A helix on this bacterial acetyltransferase places a charged glutamate beside small alanines, while nearby strands offer a nonpolar patch of valine and proline. The chemical problem for a nanobody is to cover the nonpolar surface without leaving polar groups stranded, cut off from water and lacking partners.

The target sequence is: MSEPTITDVPEQHRYEISVDGVRAGLAAYHDSGDQRDFHHTEIDKAFGGQGLASKLIAYALADTKAAGKQIVPSCSFVEAYVAKHPEYAAQ

The starting nanobody sequence is: QVQLVESGGGLVQAGGSLRLSCAASGFTVSGASSRWYRQAPGKEREWVAAITGKDDEAYYADSVKGRFTISRDNAKNTVYLQMNSLKPEDTAVYYCNVFKKDSSGRYRYYWGQGTQVTVSA

This is the structural model for those sequences.
Amino acid sequence: MSEPTITDVPEQHRYEISVDGVRAGLAAYHDSGDQRDFHHTEIDKAFGGQGLASKLIAYALADTKAAGKQIVPSCSFVEAYVAKHPEYAAQ
Amino acid sequence: QVQLVESGGGLVQAGGSLRLSCAASGFTVSGASSRWYRQAPGKEREWVAAITGKDDEAYYADSVKGRFTISRDNAKNTVYLQMNSLKPEDTAVYYCNVFKKDSSGRYRYYWGQGTQVTVSA
């Protein structure tokens, strides 16, 4: 399997992860001021079991922090990720 | 105003048990993402356990899995960490952390002051 590609798609309010040109999943967000609320994470069943959700969220949260926005981890996957990575739980 | 207060720490012999409490005032823990962290002398703060706000799913660091249990009692507005089979390596200050929306609608991380746990050989 080729390395996945992750991109921010602001017009769709989500990050997308693709493998070989096929969208494998997404992390939907809603911005409110300086806060970015990650409310839904989804990996297509055909791409399950490959660690893609963790790669997608790792990229999305790093990108969000670099943009100076606070991460709001509303969906359970992102909640668990933020808990395990205390650099995102500050402030 | 908003406050988290940890309690239940102390000195215990290896193999013993302690139950830590994190009592919230000024907001409710129902639906709030809650966590326990610990910091041993000379080490960085590390994650121990989490319970999610939406699904009440519990997650644990590998070093404590099978020995520690996180729970939330909404009626008592308290988050717990049950620590069994304690080891000297568990010696640390334990911190409660809660993620919750404040009165202005802005999400914030709240921290307690910590409670010392010391496990003697």

None of these binders has been made or assayed, and every structure and outcome is a computed prediction. Residues are numbered sequentially along each chain, without an antibody numbering scheme. All swaps are in the binder, and each trial starts from the current lead, the best design so far.

## Trial 1: Position 102

In what direction, if any, would Asp102 to Thr move binding? Predicted binding stays about where it is. Neither side chain keeps a steady hold on the target from this position in CDR3, the binder's third binding loop. Binder Tyr107 loses its backbone hydrogen bond to target Gln35, at no evident cost. The starting design remains the current lead.

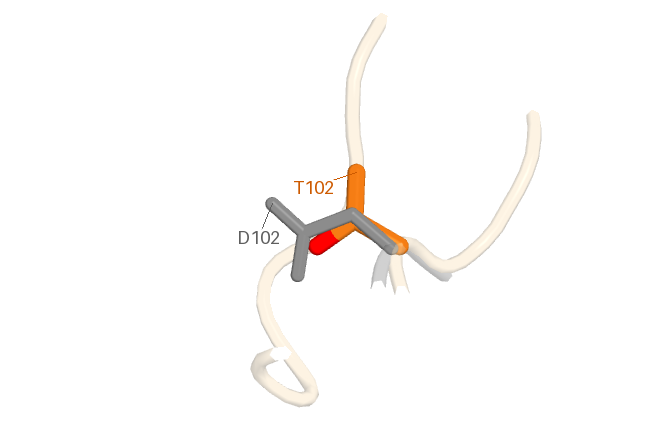
Asp102 to Thr, with the old side chain gray and the new one orange; target residues, blue in the close-ups, are too distant to appear here. The close-ups each come from a single predicted structure, whose polar contacts are dashed; the text counts only contacts that most of the models share.

## Trial 2: Position 106

If I introduce Arg106 to Asn, does binding go down? Yes, it is predicted to drop, and the swap is set aside. This CDR3 arginine forms a salt bridge with target Asp34 and rests against target Gln35. With asparagine, the binder cannot be placed reliably. A short, neutral side chain cannot replace the charge pairing, which may explain the loss.

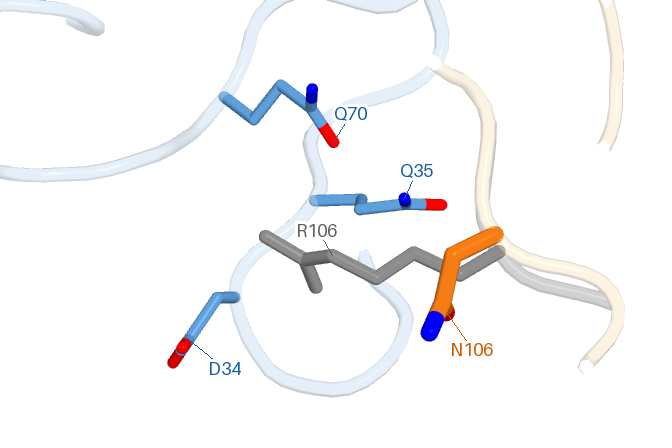
Arg106 to Asn, with target Asp34, Gln35 and Gln70.

## Trial 3: Position 52

What would you expect from Thr52 to Val? Expect weaker binding, so threonine stays. In CDR2, Thr52 lies against target Glu79, whereas the valine variant yields no trustworthy model of the complex. Valine has nearly the same shape but carries a methyl in place of the hydroxyl, plausibly a poorer neighbor for a carboxylate.

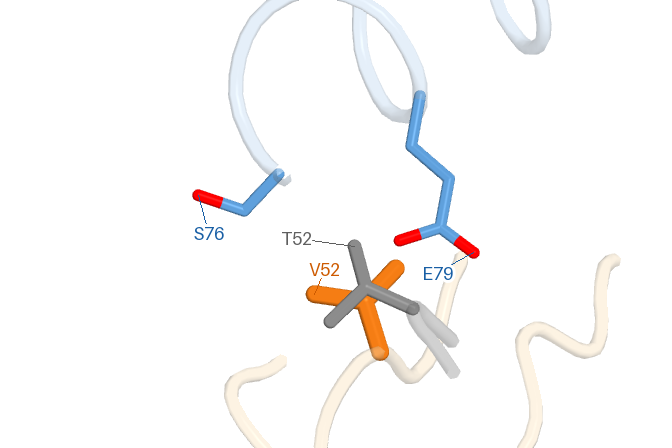
Thr52 to Val, with target Ser76 and Glu79.

## Trial 4: Position 53

Which way would Gly53 to Ala move binding? Neither way to speak of, by the prediction. The CDR2 glycine only grazes target Glu79, while alanine hydrogen-bonds to it through the binder backbone. That extra bond brings no clear advantage, and the current lead keeps glycine.

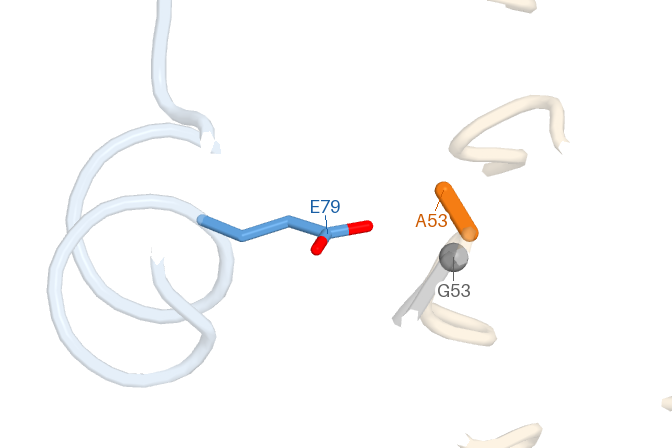
Gly53 to Ala, beside target Glu79.

## Trial 5: Positions 32 and 100

If I introduce Ala32 to Ser and Lys100 to Ala, does binding go down? No, predicted binding goes up, and this becomes the current lead. Neither position 32 in CDR1 nor position 100 in CDR3 contacts the target steadily, before or after.

Elsewhere, binder Ala50 settles against target Ala83. Binder Ser33 loses its hydrogen bond to target Glu79, and binder Tyr37 loses both its bond to the target Ala83 backbone and its contact with target Pro86. These shifts do not readily explain the gain. The loops may sit differently, but neither swap can be credited alone.

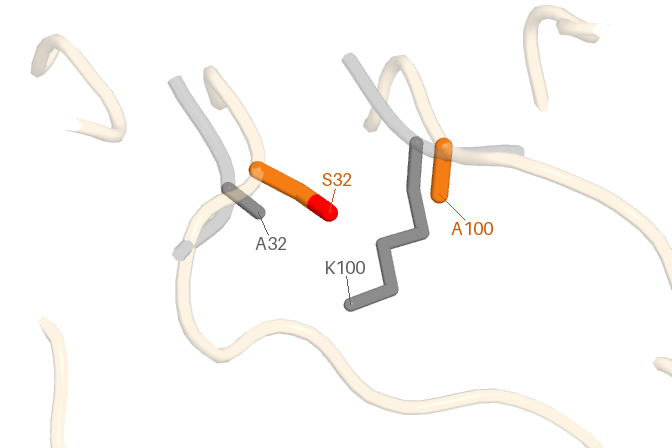
Ala32 to Ser and Lys100 to Ala, with no target residue near enough to draw.

## Trial 6: Positions 53 and 57

What would you expect from Gly53 to Ser together with Glu57 to Gln? Expect weaker binding, and neither CDR2 swap is kept. In the current lead, Gly53 already bonds to target Glu79 through its backbone. Serine retains that hydrogen bond and adds one from its side chain. However, Gln57 gives up the glutamate's faint contact with target Ala80, and binder Ala50 leaves target Ala83. The lost packing may outweigh the new bond.

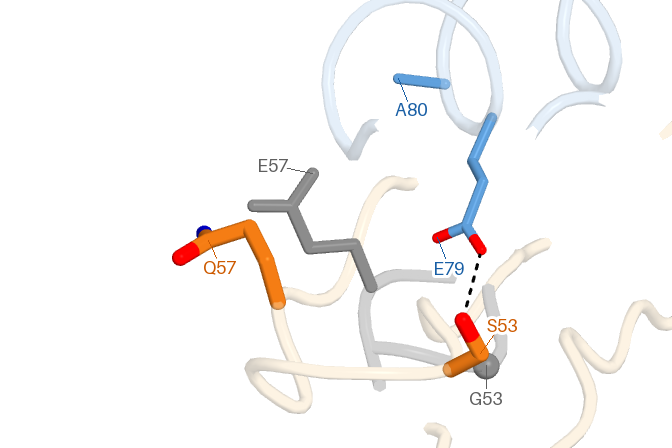
Gly53 to Ser and Glu57 to Gln, with target Glu79 and Ala80.

## Trial 7: Position 33

In what direction would Ser33 to Thr move binding? Sharply upward in the prediction, making this the current lead. The CDR1 serine simply rests against target Glu79, while threonine hydrogen-bonds to it through both backbone and side chain. Binder Lys54 also gains contact with target Ser76, and binder Phe99 with target Gln70. Threonine's branching restricts its motion and may hold the hydroxyl where the carboxylate can use it.

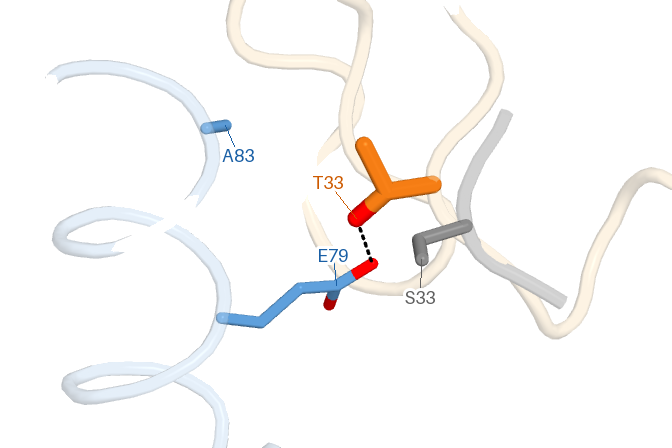
Ser33 to Thr, with target Glu79 and Ala83.

## Trial 8: Position 31

So if I introduce Gly31 to Ser, does binding fall? No, it is computed to rise, and the swap joins the current lead. This CDR1 position has no lasting target contact with either residue, but binder Lys54 now reaches target Cys75. Serine is less flexible than glycine, so it may help indirectly by steadying the loop.

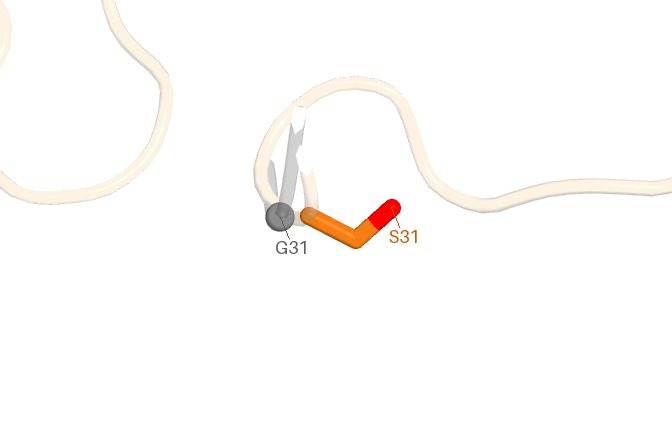
Gly31 to Ser, with no target residue within drawing range.

## Trial 9: Positions 32 and 100

What would you expect if Ser32 to Ala and Ala100 to Lys restored the starting residues? Expect much weaker binding, so Ser32 and Ala100 stay. Position 32 just brushes target Glu79 either way, and position 100 still makes no steady contact. Binder Tyr109 gains a hydrogen bond to the target Ala90 backbone, while binder Lys54 loses target Cys75. Such modest shifts hardly explain so large a drop, which again suggests an indirect role for the pair.

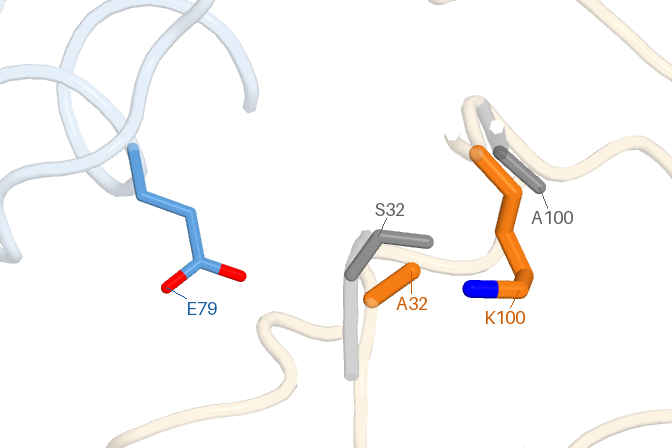
Ser32 to Ala and Ala100 to Lys, with target Glu79.

## Trial 10: Position 50

Which way would Ala50 to Thr move binding? Steeply downward, as modelled, and alanine is retained. Both residues meet target Ala83 from CDR2. With threonine, however, binder Thr33 loses its backbone hydrogen bond to target Glu79, binder Tyr37 its bond to the target Ala90 backbone, and binder Lys54 its contact with target Cys75. The extra bulk probably nudges the binder out of position on the helix.

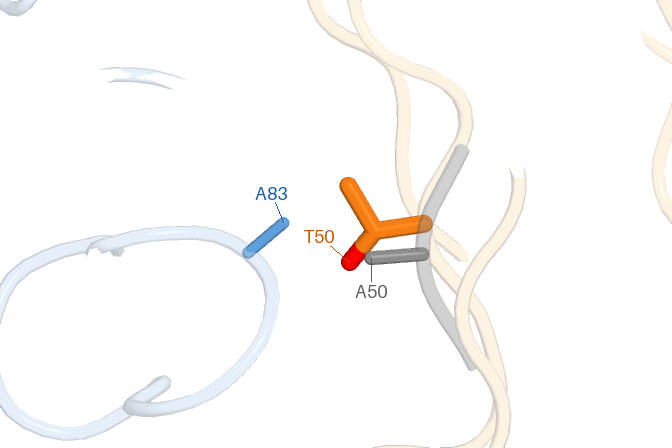
Ala50 to Thr, beside target Ala83.

## Trial 11: Positions 33 and 54

If I introduce Thr33 to Ser and Lys54 to Met, does binding go down? Yes, predicted binding falls, and the current lead stands. Serine keeps the side-chain hydrogen bond to target Glu79 but loses the backbone one. In CDR2, methionine lies along target Ser74, Cys75, Ser76 and Glu79 and preserves a backbone bond to the last, yet lacks lysine's hydrogen bond to the Ser74 backbone. Binder Phe99 also loses target Gln70. Broader packing seems not to repay the missing bonds, though either swap could be responsible.

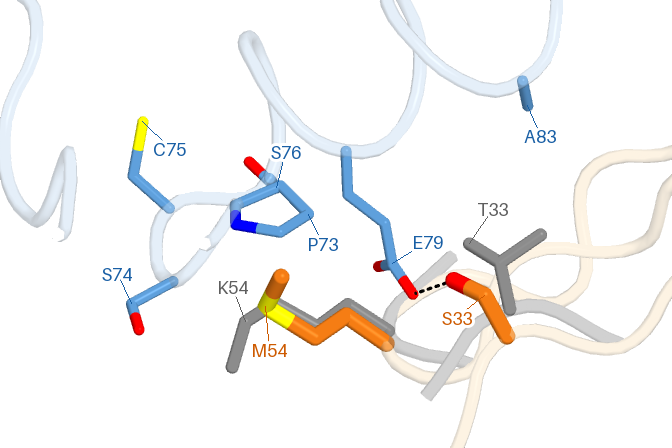
Thr33 to Ser and Lys54 to Met, with target Pro73 through Ser76, Glu79 and Ala83.

## Trial 12: Position 50

What would you expect from Ala50 to Met? Expect far weaker binding, and the swap is discarded. Alanine fits against target Ala83, while methionine gives no dependable bound arrangement. Since polar threonine and nonpolar methionine both fare badly, size is the likely problem.

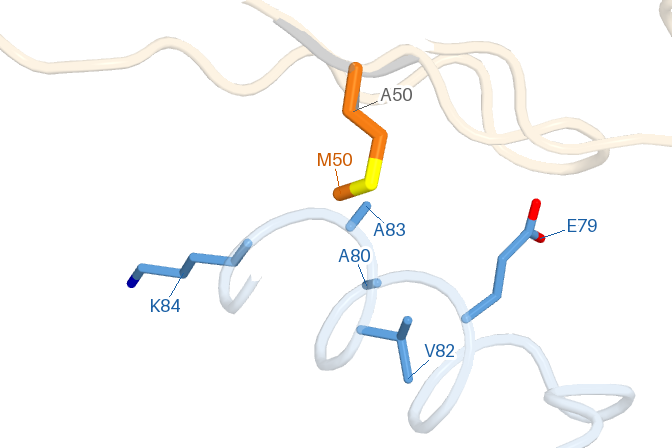
Ala50 to Met, laid onto the earlier design's pose, with target Glu79, Ala80, Val82, Ala83 and Lys84.

## Trial 13: Positions 33 and 99

In what direction would Thr33 to Gly with Phe99 to Gln move binding? Downward, by the prediction, so neither is carried forward. Glycine keeps the backbone hydrogen bond to target Glu79 but has no hydroxyl to offer. In CDR3, glutamine trades the ring's packing against target Gln70, Val72 and Pro73 for a hydrogen bond to the target Ile71 backbone. Either loss could matter, and this trial cannot separate them.

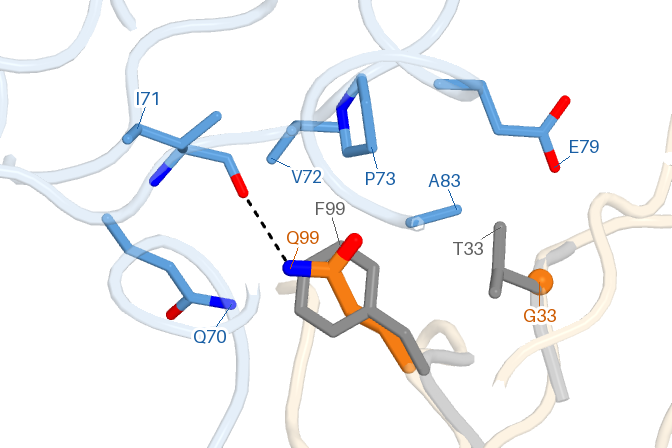
Thr33 to Gly and Phe99 to Gln, with target Gln70 through Pro73, Glu79 and Ala83.

## Trial 14: Position 53

If I introduce Gly53 to Lys, does binding drop? Yes, the computed drop is large, and glycine stays. The new lysine keeps the backbone bond to target Glu79, leans on that residue and hydrogen-bonds to the target Ser74 backbone. Binder Tyr59 also gains target Ala80. But binder Lys54 loses its own bond to target Ser74 and its contacts with target Cys75 and Ser76. The newcomer appears to displace a better-placed neighbor.

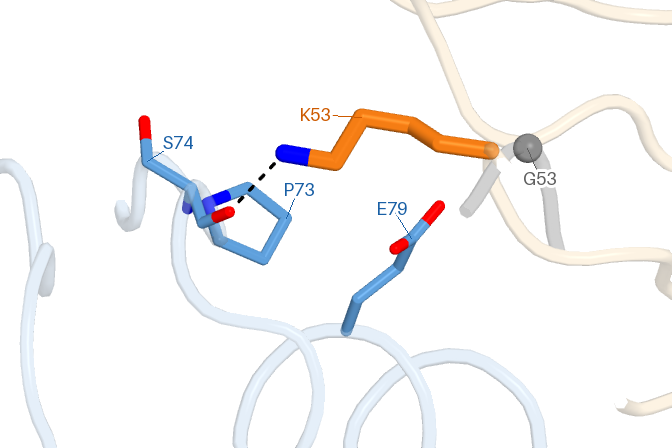
Gly53 to Lys, with target Pro73, Ser74 and Glu79.

## Trial 15: Position 99

What would you expect from Phe99 to Asn? Expect weaker binding, leaving the current lead in place. Phenylalanine spans target Gln70, Val72 and Pro73, whereas asparagine only skims Pro73. A short polar amide probably leaves this largely nonpolar patch poorly covered.

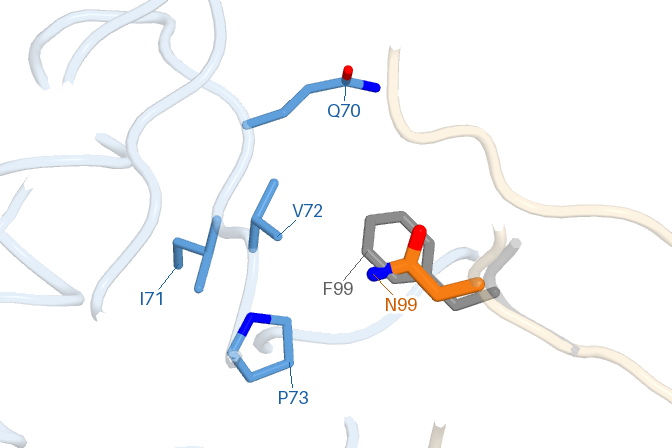
Phe99 to Asn, with target Gln70, Ile71, Val72 and Pro73.

## Trial 16: Position 52

Which way would Thr52 to Val move binding in the current lead? Far downward in the prediction, so threonine stays again. Thr52 still rests against target Glu79, and the valine variant again cannot be positioned with confidence. A loss in both backgrounds supports the inference that the hydroxyl matters, perhaps for local polarity or loop shape.

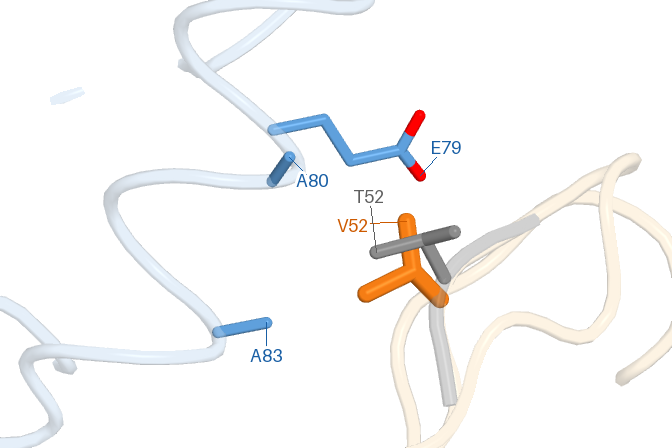
Thr52 to Val, with target Glu79, Ala80 and Ala83.

## Trial 17: Positions 99 and 107

If I introduce Phe99 to Tyr and Tyr107 to Ser, does binding go down? Yes, it is predicted to fall heavily, and both CDR3 swaps are dropped. Tyr99 retains target Val72 and Pro73 but loses target Gln70. Ser107 preserves the backbone bond to target Gln35 and the contact with target Val72. Binder Thr33 and Tyr59 even gain packing against target Glu79 and Ala80, respectively. The contacts explain little of the decline, though burying a new hydroxyl at 99 or removing the ring at 107 could be costly.

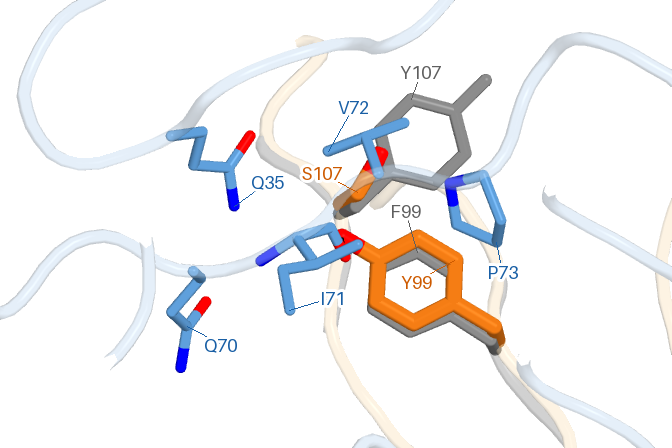
Phe99 to Tyr and Tyr107 to Ser, with target Gln35 and Gln70 through Pro73.

## Trial 18: Positions 54 and 99

What would you expect from Lys54 to Asn with Phe99 to Gln? Expect roughly unchanged binding, so the current lead is kept. Asn54 gives up target Ser74 and Cys75, retains target Ser76 and the backbone bond to target Glu79, and adds packing and a side-chain hydrogen bond to that glutamate. Gln99 again exchanges ring packing for a bond to the target Ile71 backbone. The new polar contacts may offset the losses, but each swap's share is unknown.

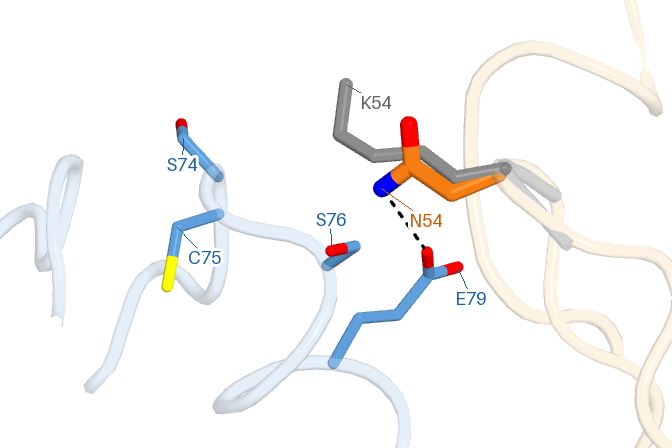
Lys54 to Asn, with target Ser74, Cys75, Ser76 and Glu79.

## What the target asks of a binder

The best design overall comes from trial 8 and is predicted to bind far better than the start. It carries Gly31 to Ser, Ala32 to Ser, Ser33 to Thr and Lys100 to Ala, and its interface is modelled with confidence.

Its sequence is: QVQLVESGGGLVQAGGSLRLSCAASGFTVSSSTSRWYRQAPGKEREWVAAITGKDDEAYYADSVKGRFTISRDNAKNTVYLQMNSLKPEDTAVYYCNVFAKDSSGRYRYYWGQGTQVTVSA

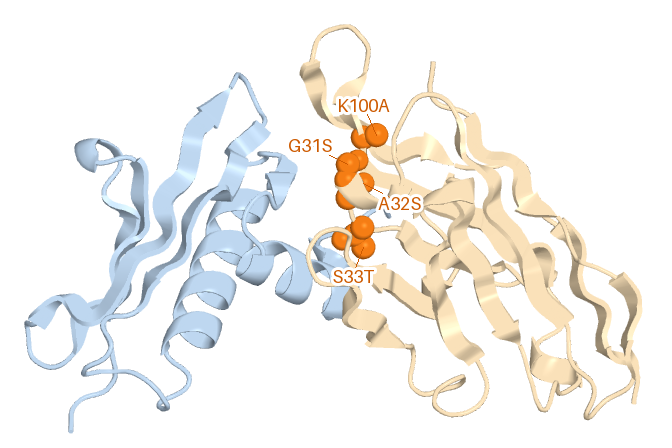
The whole final complex, with the target pale blue, the binder pale orange and side chains that differ from the start as orange spheres.

The predictions favor surrounding target Glu79 with compact residues and hydrogen-bond donors. On the binder, that means threonine at 33 and 52, plus the backbones of Gly53 and Lys54. Lys54 also reaches target Ser74 through Ser76. Alanine is tolerated at binder position 53, while position 50 favors staying as small as alanine opposite target Ala83.

Along the strands, the predictions favor binder Phe99 and Tyr107 over target Val72 and its neighbors, although Gln99 is tolerated alongside Asn54. They also favor binder Arg106, whose positive charge meets target Asp34. Binder Arg35, Tyr37, Trp47, Tyr59, Tyr109 and Trp111 cover the target's C-terminal stretch, but no trial varies them. Binder Ser31 and the pairing of Ser32 with Ala100 are favored despite little direct contact.

The predictions argue against bulk at binder position 50, valine at 52, lysine at 53, asparagine at 99 or 106, and Tyr99 combined with Ser107. They also caution against adding a contact that dislodges those already in place.